Side-chain edits in a minibinder against a Carnobacterium DUF1697 protein

The target was a DUF1697 domain-containing protein from Carnobacterium, possibly a single domain of it: MESYVVLLRGINVGKNHLLAMSDLKKLLESLNFTQVTTYIRSGNVVMVGKKMDTVALAQEIQLKLSQLAGFLIPIVIYTGSEFKEIVEKNLSIASRLRDDQQLILAYQQEEIVDIEALTLSNDVESGWIVKKAVCMQITGPQLESKLLKDYQKLFKQNDWTLRNWNTSLKLVELIKALDTR

The starting design was a 73-residue minibinder: QKKKELEREILQDALTDFSDGGADLYVDLYKEGGKDALKELFKKSLSNIDPDDYDVDIVVDGFYDEAIKKEFQ

The two are predicted to dock like this:
Amino acid sequence: MESYVVLLRGINVGKNHLLAMSDLKKLLESLNFTQVTTYIRSGNVVMVGKKMDTVALAQEIQLKLSQLAGFLIPIVIYTGSEFKEIVEKNLSIASRLRDDQQLILAYQQEEIVDIEALTLSNDVESGWIVKKAVCMQITGPQLESKLLKDYQKLFKQNDWTLRNWNTSLKLVELIKALDTR
Amino acid sequence: QKKKELEREILQDALTDFSDGGADLYVDLYKEGGKDALKELFKKSLSNIDPDDYDVDIVVDGFYDEAIKKEFQ
Repeated sequence: MESYVVLLRGINVGKNHLLAMSDLKKLLESLNFTQVTTYIRSGNVVMVGKKMDTVALAQEIQLKLSQLAGFLIPIVIYTGSEFKEIVEKNLSIASRLRDDQQLILAYQQEEIVDIEALTLSNDVESGWIVKKAVCMQITGPQLESKLLKDYQKLFKQNDWTLRNWNTSLKLVELIKALDTR
Repeated sequence: QKKKELEREILQDALTDFSDGGADLYVDLYKEGGKDALKELFKKSLSNIDPDDYDVDIVVDGFYDEAIKKEFQ
């Protein structure tokens, strides 16, 4: 058995894009996933299922979720082990953050092929890659970050989704609690 | 203390959604129904969490202060 993390984008942000977490859980259970656990409202799921290719799994789940919801829901799926590795590679940096700093991670389904597009845009914020994720140390108010704004232009296609550090850590905690035996 | 931590996590998640392209949708919802519309959105989207474990008013007030209010300045 394999553990998975599912990250949805663009749900529950307005009156026309609502997806109840209970409906998300029921759909995933109907697809033979077990230990399905959702975290808060942005569409974070951990679960256990048969070992499968995550690109193919994301395409299948995205199709079925979008049909259920009545609108397109972009999805990223990682194995629990890959997600844990990405997040844990950032633990040292996270322990050294100042009070005005935070980490934001951008998750995507496919490998990053254009590293030069990730050039830092200022001397107070930093970006780097861990596997398929872009990690960002930002300074000051999140909504005023130039680095984040520059990367959002890069990510405007529906393949990427952002999660803050606390959400990423909580998902690792949930993965560690899963029983894949 | 657990209540305050969950409220902070919910707020930070909503701010990340705002920055991840949800800004116009949140602002439009606020223009239509104010903080009450935002409260209803959060209650619906958090229906899998015990309502006694967080204060939706604290979350919505924080989200207004950090995201929505600035769109009208």

On the target, the site included loop residues R9, N12 to K15, A20 and I40 to S42, strand residues T38, Y39 and T161 to N164, and helical residues M21, S22, Q142 to E144 and Q152. All structures were predicted, and each effect rests on a computed rating of the interface rather than a measurement. Edits were made in the binder, and each variant was compared with the reference, the best design up to that point.

1. E9Q changed a glutamate in helix 1, whose contacts were unknown because the starting design could not be placed reliably. The edit was expected to help greatly, and the variant became the reference. Q9 hydrogen-bonded to target Y39. Removing a negative charge while adding a hydrogen-bond donor may have suited this spot.

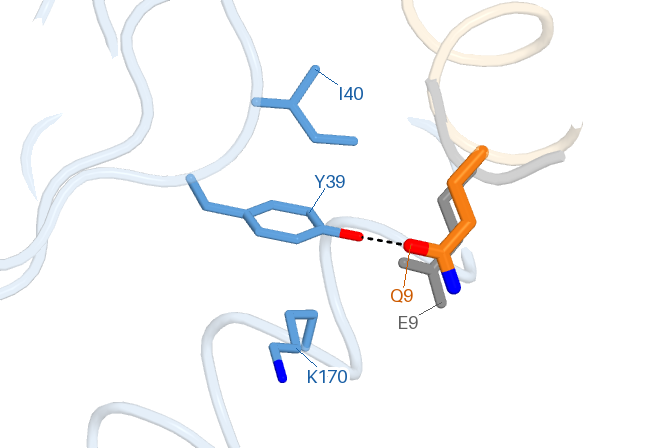
E9Q is shown with target Y39, I40 and K170, with the old side chain gray, the new one orange and target residues blue. Only one of the repeated predictions is pictured each time, with dashes for its possible hydrogen bonds; the text goes by what most predictions agree on, which may be fewer bonds.

2. L25P and L41N replaced a helix 2 leucine resting on target V13 and a helix 3 leucine lying against target N12, V13 and G14. Together they were expected to help, and both were kept. P25 only grazed target V13 and G14, while N41 hydrogen-bonded to target R41 and the backbone of N12 and G14. An amide plausibly suited this exposed backbone better than a hydrocarbon, although the edits were not tested separately.

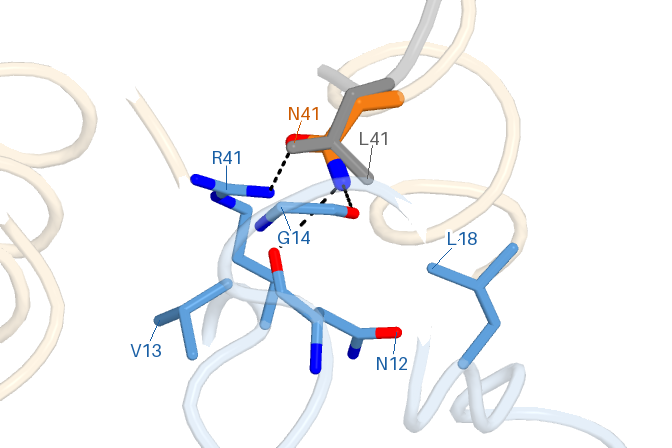
L41N is shown with target N12, V13, G14, L18 and R41.

3. E66L altered a helix 4 glutamate that just brushed target L143. Little difference was expected, and the reference stood. Leucine made equally faint contact, probably lying too far out to pack usefully.

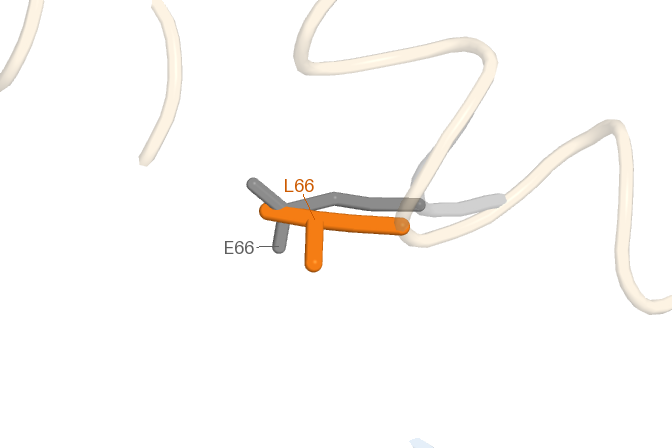
E66L is shown, with no target residue near enough to draw.

4. Q12G and S19L were made in helix 1, where Q12 hydrogen-bonded to target N166, and S19 to target Q142 and, through its backbone, Q152. The pair was expected to be about neutral and was not retained. The backbone of G12 bonded to target N164, while L19 kept the Q152 bond and packed against target Q142, L143 and L148. New packing may have offset the lost side-chain bonds.

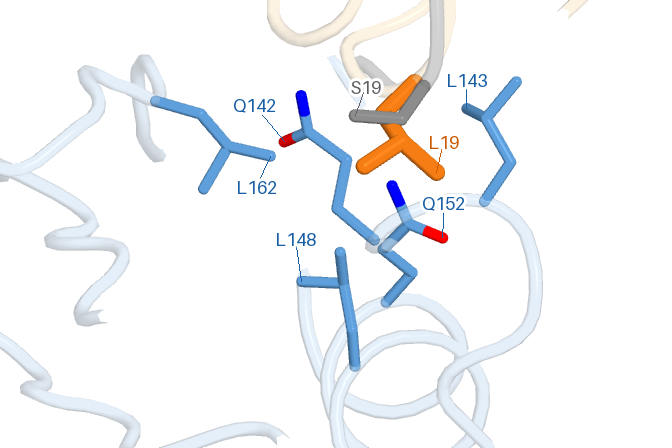
S19L is shown with target Q142, L143, L148, Q152 and L162.

5. L46T shortened a helix 3 residue that lay against target I40 and R41. This was expected to help, and it entered the reference. T46 packed only on target R41. Binder D17 gained a hydrogen bond to target S42, while binder S47 and N48 lost theirs to target S22 and T38. A smaller side chain may have eased the fit, but this mixed exchange offered no clear explanation.

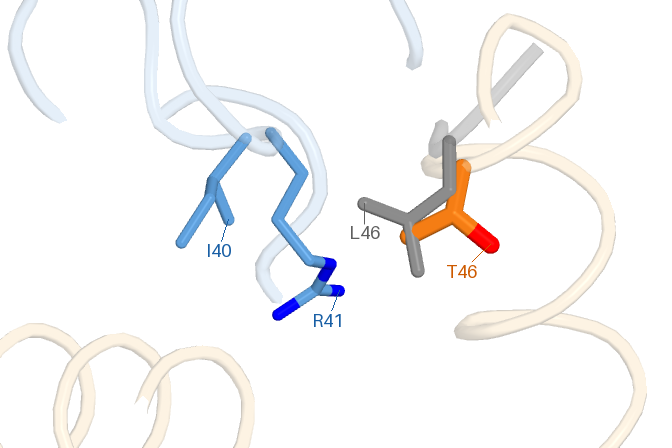
L46T is shown with target I40 and R41.

6. D20E was combined with K44V. D20, in a loop, formed a salt bridge with target R9 and hydrogen-bonded to the backbone of target L162, whereas K44 in helix 3 had no lasting contact. The combination was expected to hurt and was dropped. E20 kept both interactions and bonded to target T161, and V44 grazed target N12. However, binder D17 and Y26 lost their bonds to target S42 and N12. The longer acid might have nudged the binder, though neither edit could be blamed individually.

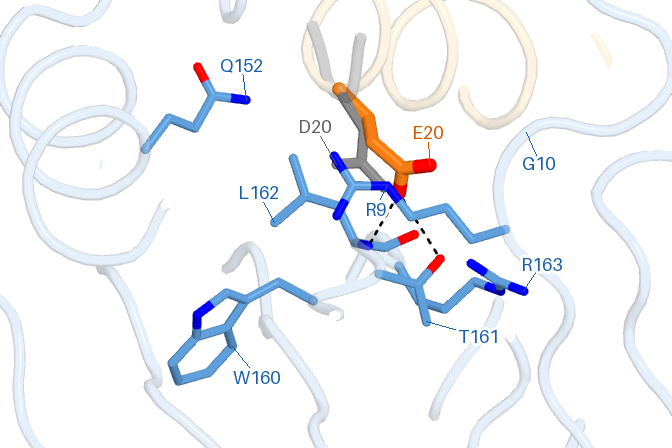
D20E is shown with target R9, Q152, T161, L162 and R163.

7. F18I replaced a helix 1 phenylalanine packed against target L143. It was expected to hurt, so F18 stayed. Isoleucine still met L143 and added a backbone bond to target Q152, but binder I10 left target I40, and binder D17 and Y26 again lost their bonds to target S42 and N12. The smaller, branched side chain may have changed how the whole helix sat.

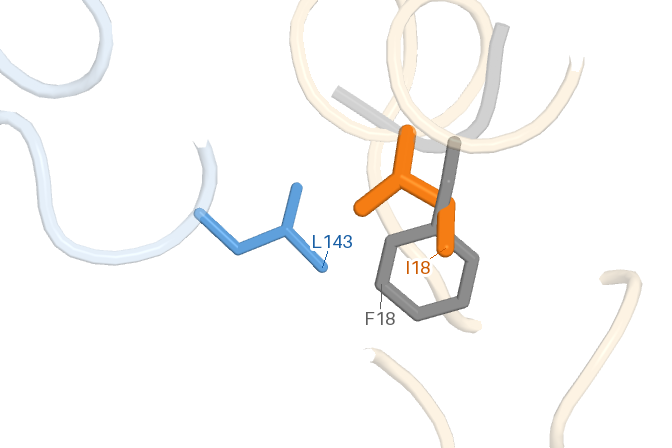
F18I is shown with target L143.

8. N41T edited the helix 3 asparagine that bonded to target R41 and the backbone of N12 and G14. The change was expected to hurt badly and was discarded. Threonine made only glancing contact with N12 and G14. Polarity alone seemed insufficient, probably because bridging these groups took the reach of asparagine and its ability to donate and accept hydrogen bonds at once.

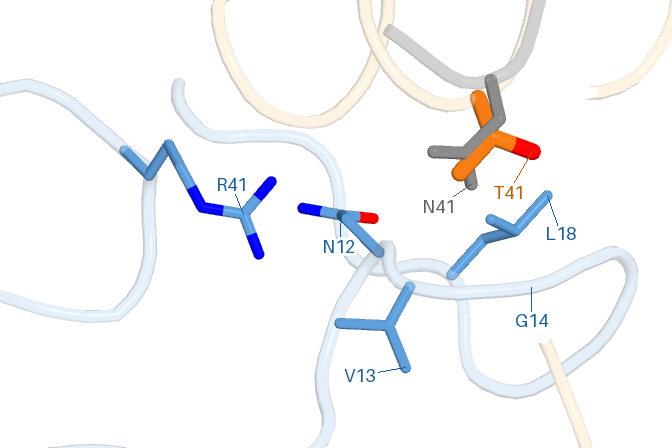
N41T is shown with target N12, V13, G14, L18 and R41.

9. E66V returned to the helix 4 glutamate at the fringe of target L143. No real effect was expected, and the reference was unchanged. Valine, like leucine, scarcely reached L143, suggesting that this position contributed little.

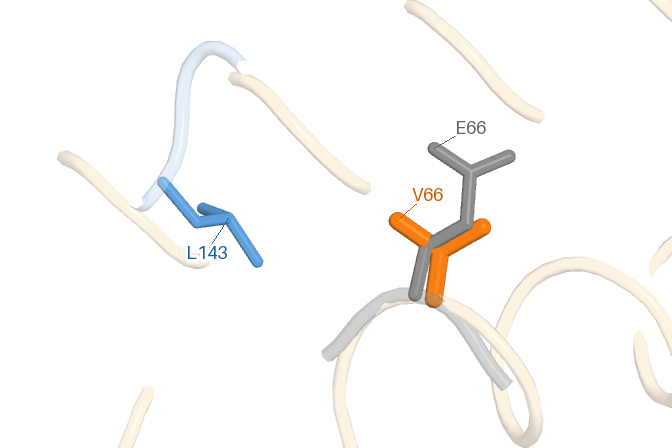
E66V is shown with target L143.

10. Y26F was paired with S47D. Y26 in helix 2 packed on target V13 and hydrogen-bonded to target R41 and the N12 backbone, while S47, in a loop, had no persistent partner. These edits were expected to help, and both were carried forward. F26 gave up those bonds but stayed on V13, with a hydrogen bond between their backbones. D47 packed on target A20 and bonded to the S22 side chain and the backbone of M21 and S22. Binder D17 also gained a salt bridge to target R41. The aspartate may have capped the start of a target helix, where backbone NH groups welcome a negative charge, but its share of the gain was not isolated.

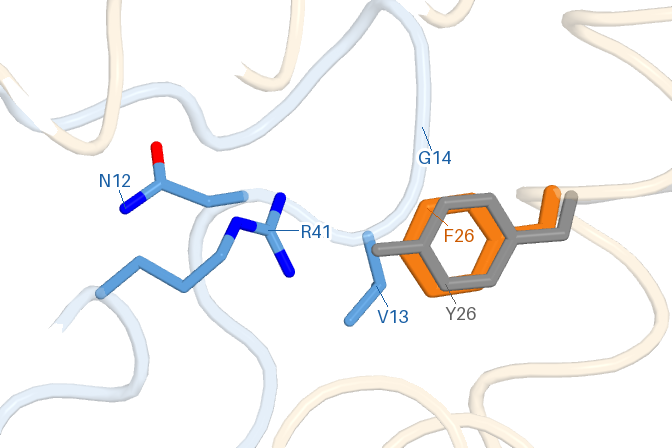
Y26F is shown with target N12, V13, G14 and R41.

11. F26D put an acid in place of the helix 2 ring that rested on target V13. It was expected to hurt severely and was not adopted. D26 found no stable contact, the binder shifted, and binder D17 lost its hold on target V13 and R41. Since tyrosine and phenylalanine had both packed here, the likely cause was the loss of a nonpolar surface to cover V13.

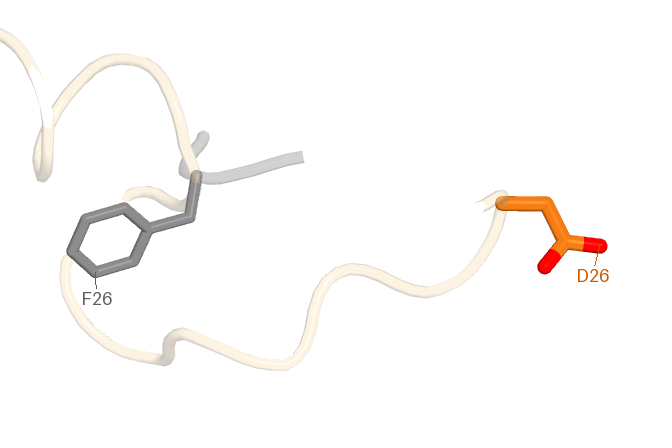
F26D is shown with the old binder laid onto the new pose, and no target residue near enough to draw.

12. L15G and E32I changed a helix 1 leucine that skimmed target Q142 and L143, and a helix 2 glutamate that packed and formed a salt bridge with target K15. Together they were expected to hurt greatly, and neither was kept. The variant had no reliable placement. Glycine could have weakened the helix, and isoleucine could not pair with lysine's charge, so either might have been responsible.

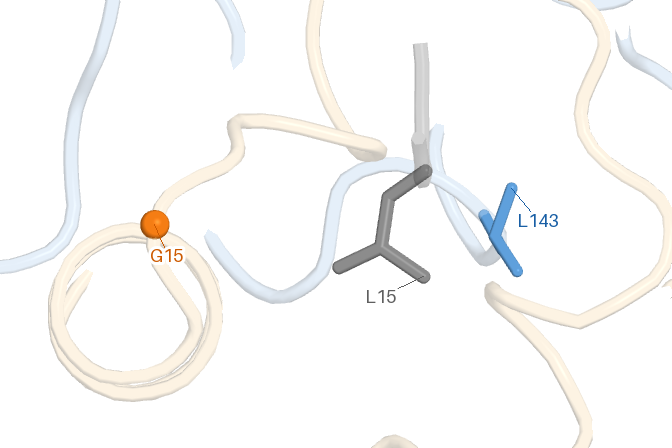
L15G is shown with target L143, with the variant laid onto the earlier design's pose.

13. I10S replaced the helix 1 isoleucine packed against target I40. This was expected to hurt a great deal, and I10 remained. Serine hardly reached I40, and binder D47 lost its packing on target A20. A small polar residue probably left a hydrophobic patch uncovered.

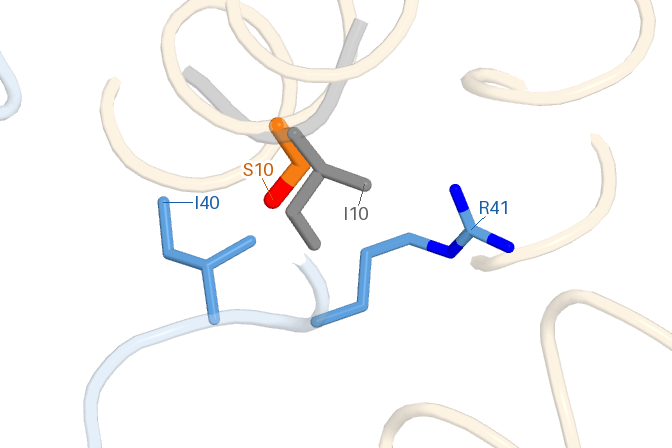
I10S is shown with target I40 and R41.

14. D13H accompanied F26L. D13 in helix 1 lay on target I40 and hydrogen-bonded to S42, while F26 covered target V13. The pair was expected to hurt heavily and was set aside. No dependable binding arrangement emerged. Histidine may have crowded target S42, or leucine may have substituted poorly for a ring, and the variant could not distinguish these possibilities.

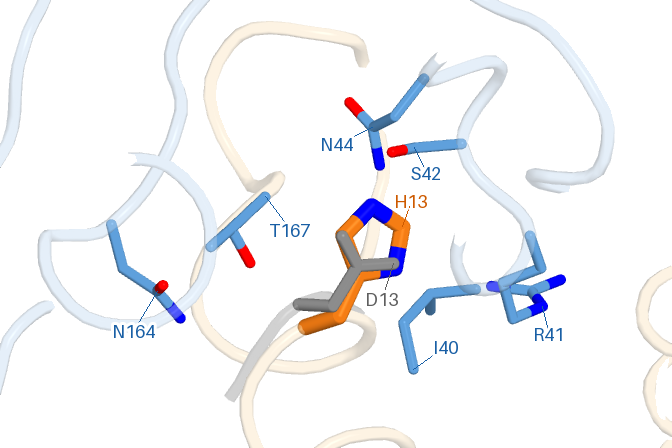
D13H is shown with target I40, R41, S42, N44, N164 and T167.

15. L29I and F42Y altered a helix 2 leucine against target G14 and K15, and a helix 3 phenylalanine against target R41. Jointly they were expected to hurt substantially, and the reference was retained. Both new residues kept their partners, but binder I10 lost target I40, and binder D17 lost its bonds to target R41 and S42. Altered branching or the added hydroxyl may have displaced helix 1, though the local contacts revealed no cause.

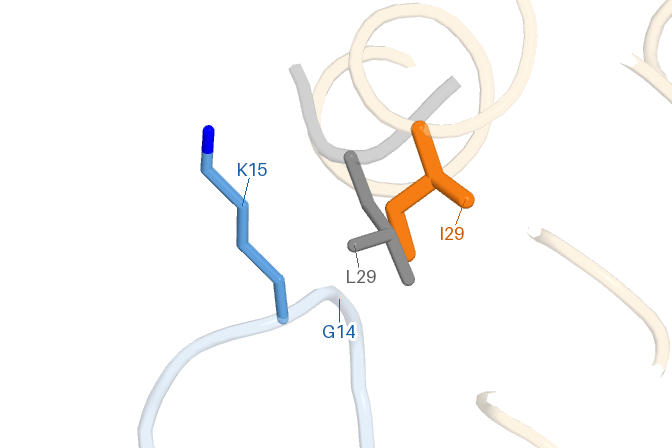
L29I is shown with target G14 and K15.

The best design was variant 10, carrying E9Q, L25P, Y26F, L41N, L46T and S47D. Its interface was confidently modelled, and it was predicted to bind far better than the start: QKKKELERQILQDALTDFSDGGADPFVDLYKEGGKDALKENFKKSTDNIDPDDYDVDIVVDGFYDEAIKKEFQ

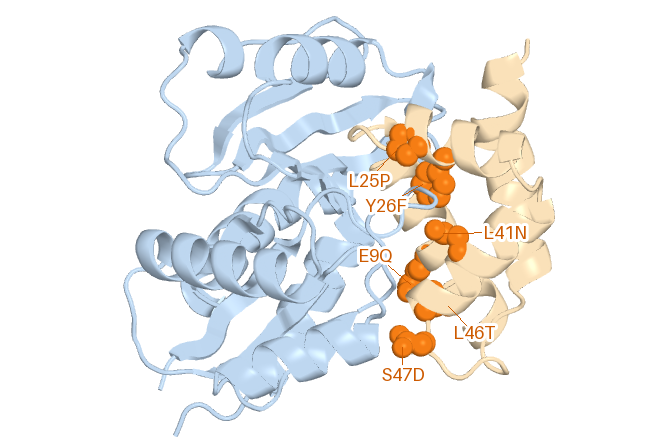
The final complex is shown with the target pale blue, the binder pale orange and side chains differing from the start as orange spheres.

Overall, the predictions favored a binder that covered the target's exposed hydrophobic residues and matched the polar groups around them. Single edits gave the clearest support for a neutral amide at binder position 9 facing target Y39, a hydrophobic side chain at 10 on target I40, phenylalanine at 18 on target L143, a nonpolar ring at 26 on target V13, asparagine at 41 against the target's N12 to G14 backbone, and threonine rather than leucine at 46 beside target R41. The favored design also placed binder acids D13 at target S42, D17 at R41 and S42, D20 at R9, E32 at K15 and D47 at M21 and S22, although none was tested alone. The predictions argued against an acid at binder positions 9 or 26, a small polar residue at 10, and the branched substitutes isoleucine at 18 and threonine at 41, while added hydrophobicity at the peripheral position 66 offered no advantage.